Reading a nanobody interface on a response regulator, round by round

The target is a response regulator from Pedobacter mucosus, and the sequence used here may be only one domain of it. Response regulators are bacterial signalling proteins that are typically switched by phosphorylation of an aspartate.

The target's sequence: MKRILVLDDNEDILFVMQLLLEEEGYEVKCIYNPSEFMPLMLEFKPNLVILDIQLGTQDGRALCELLQHLEDTKEIPILMMSAKTNITVMGGYSCKAEELISKPFDIEQMARTIAYHLNK

The site combines helix and loop. Its helical part holds Asp12, Ile13, Phe15, Val16, Leu19, Leu20, Glu22, Glu23, Glu24, Ile107 and Glu108; its loops add Asn10, Lys103, Pro104, Phe105 and Asp106. So a greasy surface lies beside a cluster of acidic side chains. The binder is a nanobody that meets this site mainly through two of its loops, CDR1 and CDR3. Both chains are numbered sequentially from their first residue, not by an antibody scheme.

The starting nanobody: QVQLVESGGGLVQAGASLRLSCAASGSPRLIRLLDSGWYRQAPGKQRELVAAISSRDGSTNYADSVKGRFTISRDRAKNMVYLQMNSLKPEDTAVYYCNFGVNNPYYTYSSWGQGTQVTVSS

Predicted complex (target, then binder):
């Protein structure tokens, strides 16, 4: 069973992601708080990570960059989410996310994108 | 994910009534989040909204052409949406489509049935 970790500070997104990905047969952890992210990376060991860029005062691209510098996590595919259409994935970070996904996202397209990157 | 099956269409005379039904299945938790509605498309015309009902508070919205004649309702326990069509007119002739969907700042979803024909003769 593939494991997916989702970090977003929006309750509506976390709820729908939990629902969607469980129905697709994944094991899913959805968290609000960036401080929980690194402990769960070690404990849950996800096969794919989904990160919101805007995490209150923090930026998810910093977490993406961190993961890509660690031997144990650098190969894990990362999908970034953003409400801002003109924000670049880099924005001063060395993050190589697989995709930048705009909000609002289509629920079925999100499921297809996740499946693609898990089975590639 | 969400499959929709419409039923209840047919050929009727002007002034008659019909009740359309739409059964939603596939993702019971997602279905509860979705608004629902009925749309119609007459030959050579664009699909237009007939009636909608909000999943959040049950509020309804109707096209002006059907106000007072059509009623949308939803049975959340059975995941059914209905359109009661009274005092039918020839201009109500169309293929009627059920829709379940949501569009908010965070995510979108939309599922459509294949449609059911309603024909009203004078």
């Amino acid at each position: 069973m593939k494991r997916i970790l989702v970090l977003d500070d929006n309750e509506d997104i976390l709820f729908v992601m939990q629902l969607l990905l469980e129905e697709e047969g994944y094991e899913v952890k959805c968290i609000y708080n960036p401080s929980e992210f690194m402990p769960l990376m070690l404990e849950f060991k996800p096969n794919l990570v989904i990160l919101d860029i805007q995490l209150g005062t923090q930026d998810g691209r910093a977490l993406c960059e961190l993961l890509q510098h660690l031997e144990d996590t650098k190969e894990i595919p990362i999908l970034m989410m953003s409400a801002k259409t003109n924000i670049t994935v880099m924005g001063g970070y060395s993050c190589k996310a697989e995709e930048l996904i705009s909000k609002p996202f289509d629920i079925e397209q999100m499921a297809r994108t996740i499946a693609y990157h898990l089975n590639k | 994910q969400v499959q929709l099956v419409e039923s209840g269409g047919g050929l009727v005379q002007a002034g008659a009534s019909l009740r359309l039904s739409c059964a939603a299945s596939g993702s019971p938790r997602l279905i509860r989040l979705l608004d629902s509605g009925w749309y119609r498309q007459a030959p050579g015309k664009q699909r237009e909204l007939v009636a909608a009902i909000s999943s959040r508070d049950g509020s309804t919205n109707y096209a002006d052409s059907v106000k007072g004649r059509f009623t949308i309702s939803r049975d959340r326990a059975k995941n059914m949406v209905y359109l009661q069509m009274n005092s039918l007119k020839p201009e109500d002739t169309a293929v009627y489509y059920c829709n379940f969907g949501v569009n908010n700042p965070y995510y979108t979803y939309s599922s459509w049935g294949q449609g059911t024909q309603v024909t009203v003769s004078s």

All structures and all verdicts on binding below are computed; none has been measured in a laboratory. Each round changes the running best, and a substitution is carried forward only if the new design ranks above it.

Round 1. In CDR1, the substitution is Arg29 to Leu. What does exchanging a charged side chain for a greasy one do here?

Result: The substitution is expected to reduce affinity by a large margin, and the starting design remains the running best. The binder's Arg29 packs on the target's Leu19 and forms a salt bridge with the target's Glu22. Leu29 still packs on Leu19, but the salt bridge is gone. The likely reason is that leucine has no charge to offer an acidic partner.

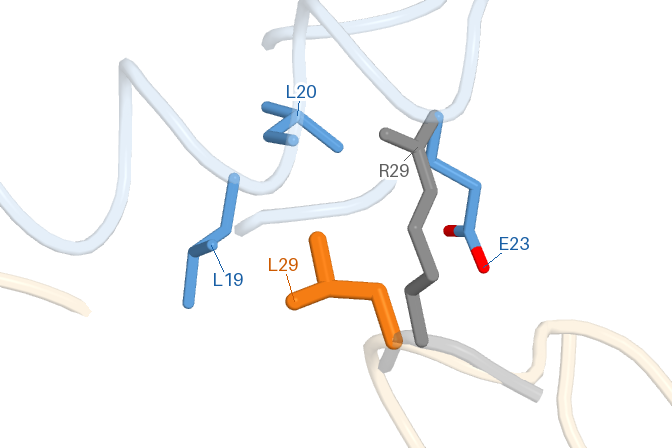
Close-up of Arg29 to Leu, with the old side chain in gray, the new one in orange and the target's Leu19, Leu20 and Glu23 in blue. The close-ups each come from a single predicted structure, whose polar contacts are dashed; the description keeps to bonds found in a majority of the models.

Round 2. In CDR3, the substitution is Tyr106 to Phe, which removes only a hydroxyl group. Does that matter?

Result: The variant ranks lower than the running best, which stays unchanged. Yet the listed contacts are identical: before and after, residue 106 packs on the target's Asn10, Asp12 and Ile13 and shares a backbone-to-backbone hydrogen bond with the target's Phe105. The contacts therefore don't explain the drop.

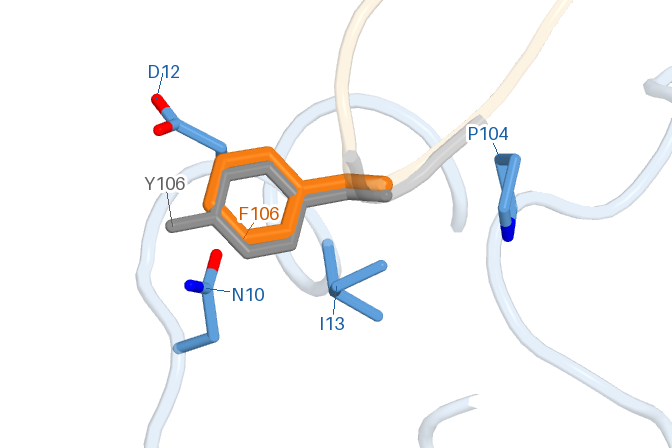
Close-up of Tyr106 to Phe beside the target's Asn10, Asp12, Ile13 and Pro104.

Round 3. Two neighbours in CDR3 change together: Tyr106 to Val and Tyr107 to Arg. How does the loop take a smaller residue and a charged one side by side?

Result: The pair is predicted to destabilize the complex strongly, so neither change is kept. In the running best, Tyr106 makes the contacts described above, while Tyr107 packs on the target's Val16, Phe105 and Ile107. The variant's modelled pose is too uncertain to supply new contacts. Putting a charge in that mostly nonpolar surrounding may contribute, but the round cannot separate the two substitutions.

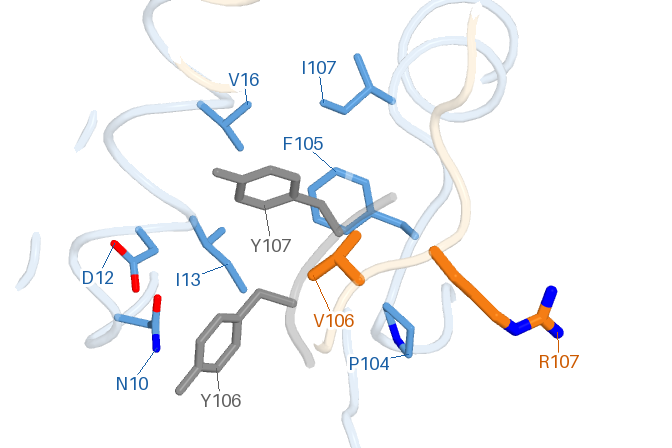
Close-up of Tyr106 to Val and Tyr107 to Arg, laid onto the earlier design's pose, with the target's Asn10, Asp12, Ile13, Val16, Pro104, Phe105 and Ile107.

Round 4. Asn104 to Ile, also in CDR3, swaps a polar side chain for a greasy one. What follows at a position near the edge of the contact?

Result: The predicted effect is negative and large, and the running best stands. Asn104 makes only a slight contact with the target's Pro104, and the model does not place Ile104 reliably. So little contact cannot account for so large a drop, and the cause stays open.

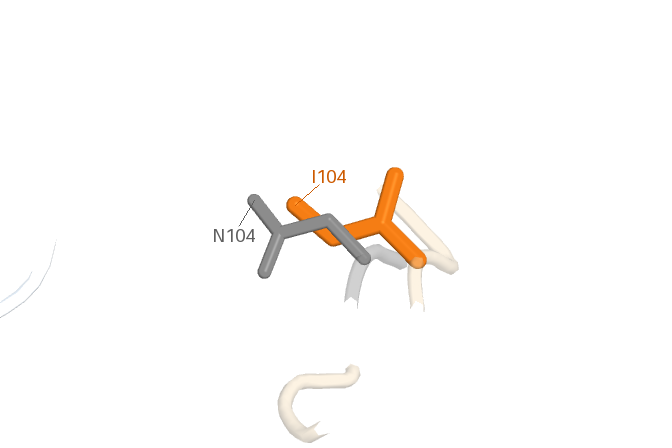
Close-up of Asn104 to Ile, laid onto the earlier design's pose, with no target residue near enough to be drawn.

Round 5. Leu30 to Ala in CDR1 is paired with Thr108 to Ala in CDR3. Can two side chains be trimmed at once?

Result: This double substitution is expected to reduce affinity greatly, and it is dropped. Leu30 packs on the target's Ile107. Thr108 packs on the target's Pro104 and has backbone-to-backbone hydrogen bonds with the target's Phe105 and Ile107. No dependable pose shows what remains of these contacts. Alanine's smaller size probably means less packing, though the share of each change is unknown.

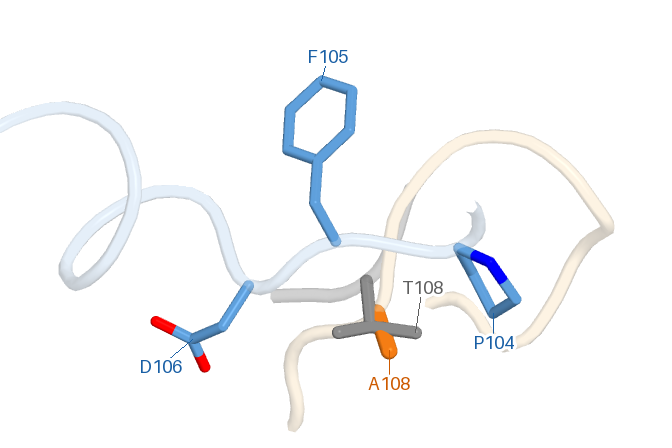
Close-up of Thr108 to Ala, with the target's Pro104, Phe105 and Asp106.

Round 6. Tyr106 to Met replaces an aromatic ring with a flexible, nonpolar chain. Is the ring needed?

Result: The variant ranks level with the running best, so it is not carried forward. Met106 still packs on the target's Asp12 and Ile13 and keeps the backbone hydrogen bond with Phe105; only the packing on Asn10 disappears. The predictions suggest that a ring is not essential here, perhaps because a nonpolar chain can also cover Ile13.

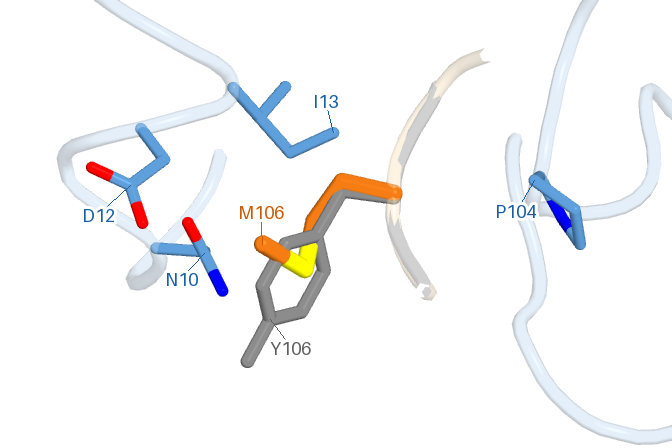
Close-up of Tyr106 to Met, with the target's Asn10, Asp12, Ile13 and Pro104.

Round 7. Leu33 to Ile in CDR1 comes with Thr108 to Arg in CDR3. Does a near-relative of leucine, plus an added positive charge, help?

Result: The design ranks far lower, and the running best is unchanged. Leu33 packs on the target's Phe15 and Leu19, whereas Ile33 touches only Leu19. Arg108 retains all of Thr108's listed contacts. Elsewhere, the binder's Arg56 gains a salt bridge with the target's Asp12, but Arg29 loses its packing on Leu19. The reduced nonpolar contact may outweigh the new salt bridge, although the two substitutions remain entangled.

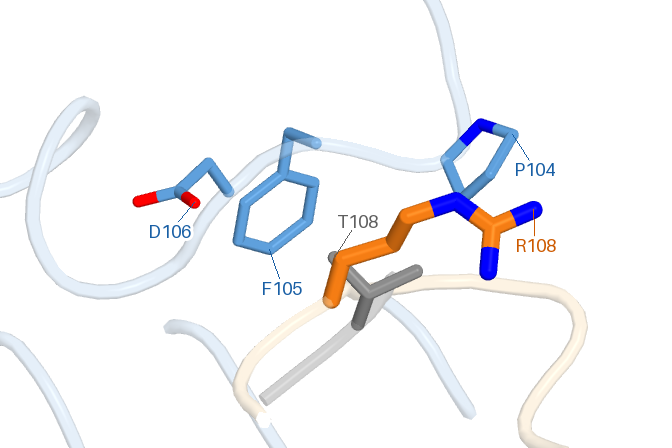
Close-up of Thr108 to Arg, with the target's Pro104, Phe105 and Asp106.

Round 8. Leu30 to Glu in CDR1 is joined by Asn104 to Gln in CDR3. How does a negative charge fare at position 30?

Result: The pair is predicted to destabilize the complex by a wide margin, and it is set aside. Leu30 had packed on the target's Ile107, and Asn104 had grazed Pro104; the new pose is too doubtful to list replacements. A negative charge suits neither a greasy neighbour nor a site rich in glutamate, which may be part of the answer. Gln104's role is not isolated.

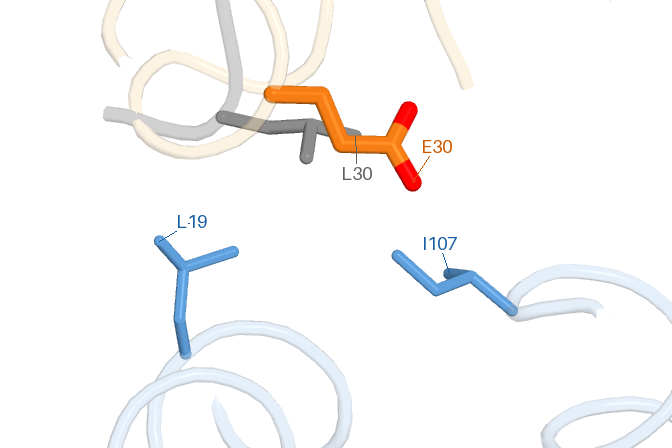
Close-up of Leu30 to Glu, laid onto the earlier design's pose, with the target's Leu19 and Ile107.

Round 9. Pro105 to Gly, in CDR3, exchanges a rigid residue for the smallest and most flexible one. What does the loop make of it?

Result: The substitution is expected to enhance affinity, and Gly105 enters the running best. Both residues only lightly touch the target's Lys103 and Pro104, so the contacts do not reveal the source of the gain. Greater freedom in the loop is one possibility, not something the model demonstrates.

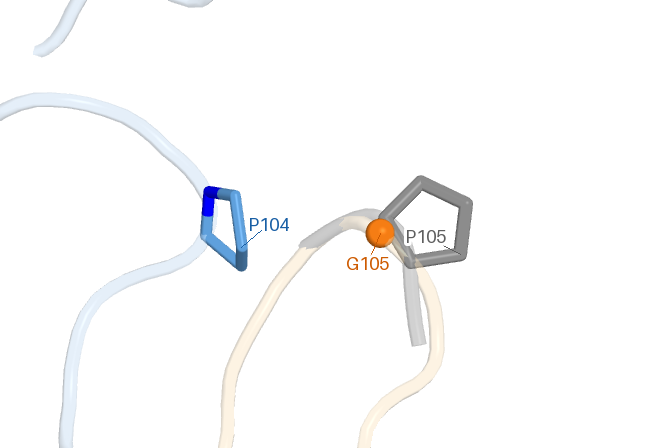
Close-up of Pro105 to Gly beside the target's Pro104.

Round 10. Arg29 to Leu is tried again, now with Gly105 present. Does the changed background alter the answer?

Result: The predicted effect is again negative and large, and the Gly105 design stays in place. As before, Leu29 holds the packing on the target's Leu19 but loses the salt bridge with Glu22. The repeat supports the inference that the positive charge matters at this position.

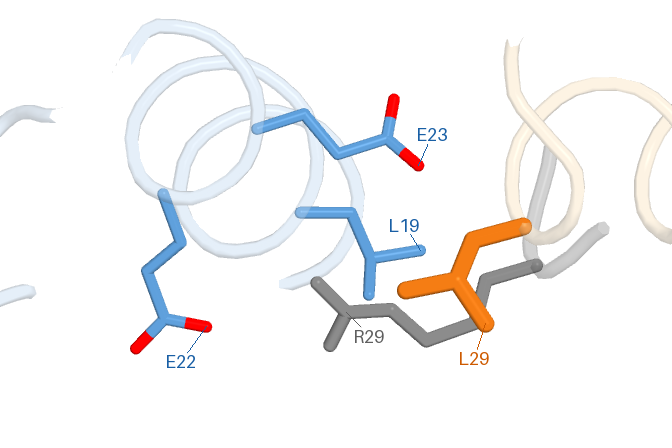
Close-up of Arg29 to Leu in the Gly105 background, with the target's Leu19, Glu22 and Glu23.

Round 11. Arg29 to Leu is now combined with Tyr107 to Phe. Could a ring without its hydroxyl offset the change in CDR1?

Result: The combination ranks far below the running best and is not kept. Tyr107 packs on the target's Val16, Phe105 and Ile107, but the variant has no reliable pose in which to follow Phe107. Loss of the arginine's charge could be enough to explain the outcome, so little can be said about Phe107 itself.

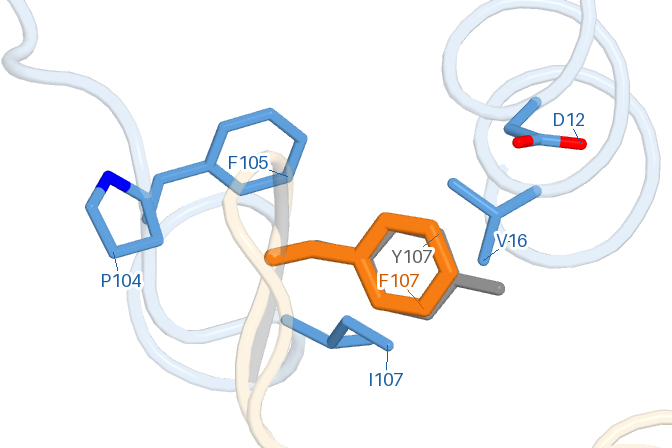
Close-up of Tyr107 to Phe, with the target's Asp12, Val16, Pro104, Phe105 and Ile107.

Round 12. Arg29 to Met is paired with Tyr107 to Trp. Do a longer nonpolar chain and a larger ring do better?

Result: Affinity is expected to fall sharply, and the running best holds. The model again gives no trustworthy contacts for either new residue. Methionine, like leucine, cannot replace arginine's salt bridge with the target's Glu22, a plausible cause. Whether Trp107 helps or harms is hidden by the pairing.

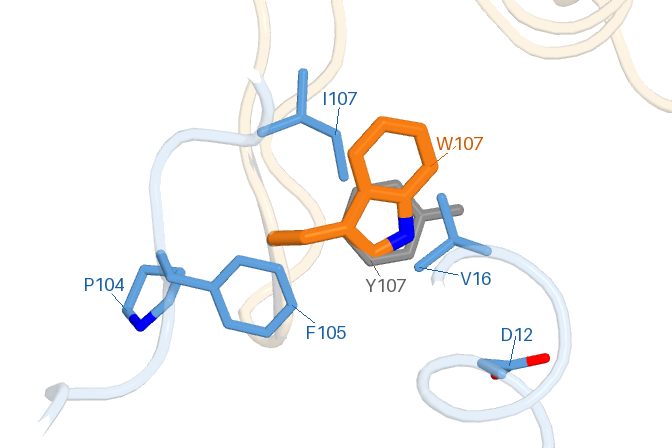
Close-up of Tyr107 to Trp, with the target's Asp12, Val16, Pro104, Phe105 and Ile107.

Round 13. Two CDR3 tyrosines shrink together: Tyr106 to Ser and Tyr109 to Ala. How much does the interface miss them?

Result: The predicted effect is close to neutral, so the running best is retained. In the Gly105 design, Tyr106 hydrogen-bonds to the target's Asn10, packs on Asn10 and Ile13, and has the backbone hydrogen bond with Phe105. Ser106 keeps both hydrogen bonds and the packing on Ile13. Tyr109 packs on the target's Ile107 and Glu108; Ala109 keeps only Ile107. The surviving contacts may explain the small change, though opposing effects could also cancel.

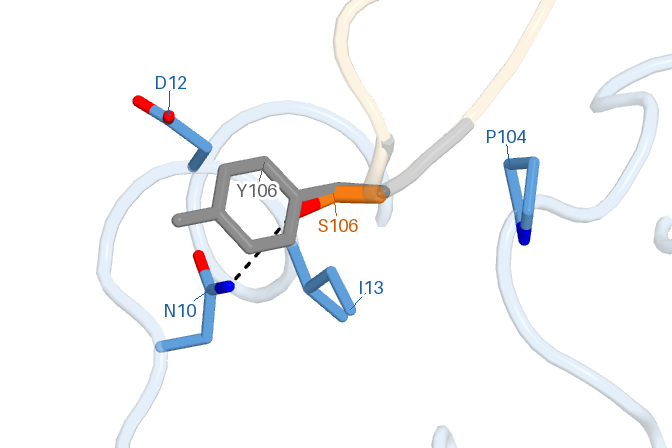
Close-up of Tyr106 to Ser, with the target's Asn10, Asp12, Ile13 and Pro104.

Round 14. Ser27 to Arg in CDR1 accompanies Tyr106 to Leu in CDR3. What do a new positive charge and a new greasy side chain do together?

Result: The pair is predicted to stabilize the complex, and both substitutions join Gly105 in the running best. Ser27 had hydrogen-bonded to the target's Glu23 in the starting design; Arg27 forms salt bridges with Glu23, Glu24 and Glu108. Leu106 loses the hydrogen bond to Asn10 but packs on Asn10, Asp12 and Ile13 and keeps the backbone hydrogen bond with Phe105. Arg29 also gains packing on Glu23 and a backbone hydrogen bond to it, while Leu33 gains packing on Leu19. Opposite charges offer a likely reason, but the gain belongs to the pair.

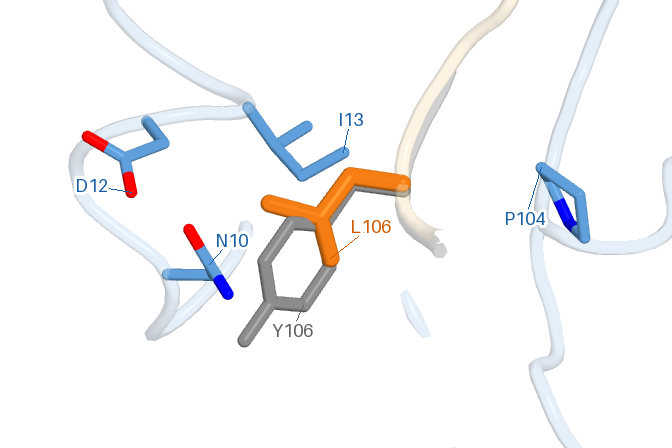
Close-up of Tyr106 to Leu, with the target's Asn10, Asp12, Ile13 and Pro104.

Round 15. Gly105 to Val and Tyr109 to Arg are introduced together in CDR3. Can this end of the loop carry more bulk and charge?

Result: The variant ranks far lower and is not carried forward. Val105 gains packing on the target's Ile13 and Lys103 and a backbone-to-backbone hydrogen bond with Phe105. Arg109 gives up Tyr109's packing on Ile107 and Glu108 for a backbone hydrogen bond to Asp106. The whole pose shifts: Gln1, Val2 and Leu30 pick up contacts, but Arg29 loses its salt bridge with Glu22 and both its contacts with Glu23. Losing that charge pairing may outweigh the gains; which substitution causes the shift is unresolved.

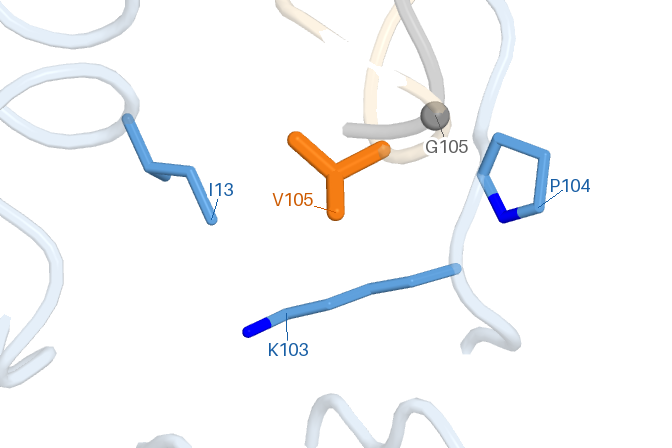
Close-up of Gly105 to Val, with the target's Ile13, Lys103 and Pro104.

The overall best is therefore the design from round 14, with Arg27, Gly105 and Leu106. It is predicted to rank far above the starting nanobody, with a confidently modelled interface.

The final sequence: QVQLVESGGGLVQAGASLRLSCAASGRPRLIRLLDSGWYRQAPGKQRELVAAISSRDGSTNYADSVKGRFTISRDRAKNMVYLQMNSLKPEDTAVYYCNFGVNNGLYTYSSWGQGTQVTVSS

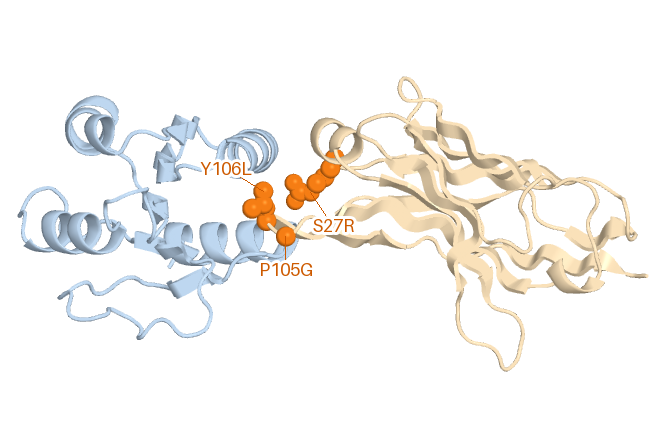
The whole final complex, with the target in pale blue, the binder in pale orange and the side chains that differ from the start as orange spheres.

What does this target want from a binder? The predictions favor positive charge in CDR1 facing the acidic helix. Arg29 has the firmest support, since replacing it alone is strongly unfavorable in two backgrounds. Arg27 looks useful for reaching Glu23, Glu24 and Glu108, though it was tested only alongside Leu106. Near Ile107, Phe15 and Leu19, the nonpolar Leu30 and Leu33 are sensible to keep, and a negative charge at position 30 is best avoided; those changes were all tested in pairs.

In CDR3, position 106 accepts several side chains: methionine is about neutral, leucine belongs to a favorable pair, and phenylalanine is unfavorable for reasons the contacts do not show. Tyr107 and Thr108 are prudent to retain, because every design that changes them ranks far lower, though always with a second substitution. Asn104 also seems worth keeping, despite its slight contact. Glycine is favored over proline at 105, while valine there and arginine at 109 are discouraged only as a pair. Alanine at 109 appears tolerable alongside Ser106. Overall, the predictions favor matching the glutamates with arginine, covering the greasy patch with nonpolar or aromatic side chains, and leaving the CDR3 backbone contacts with Phe105 and Ile107 undisturbed.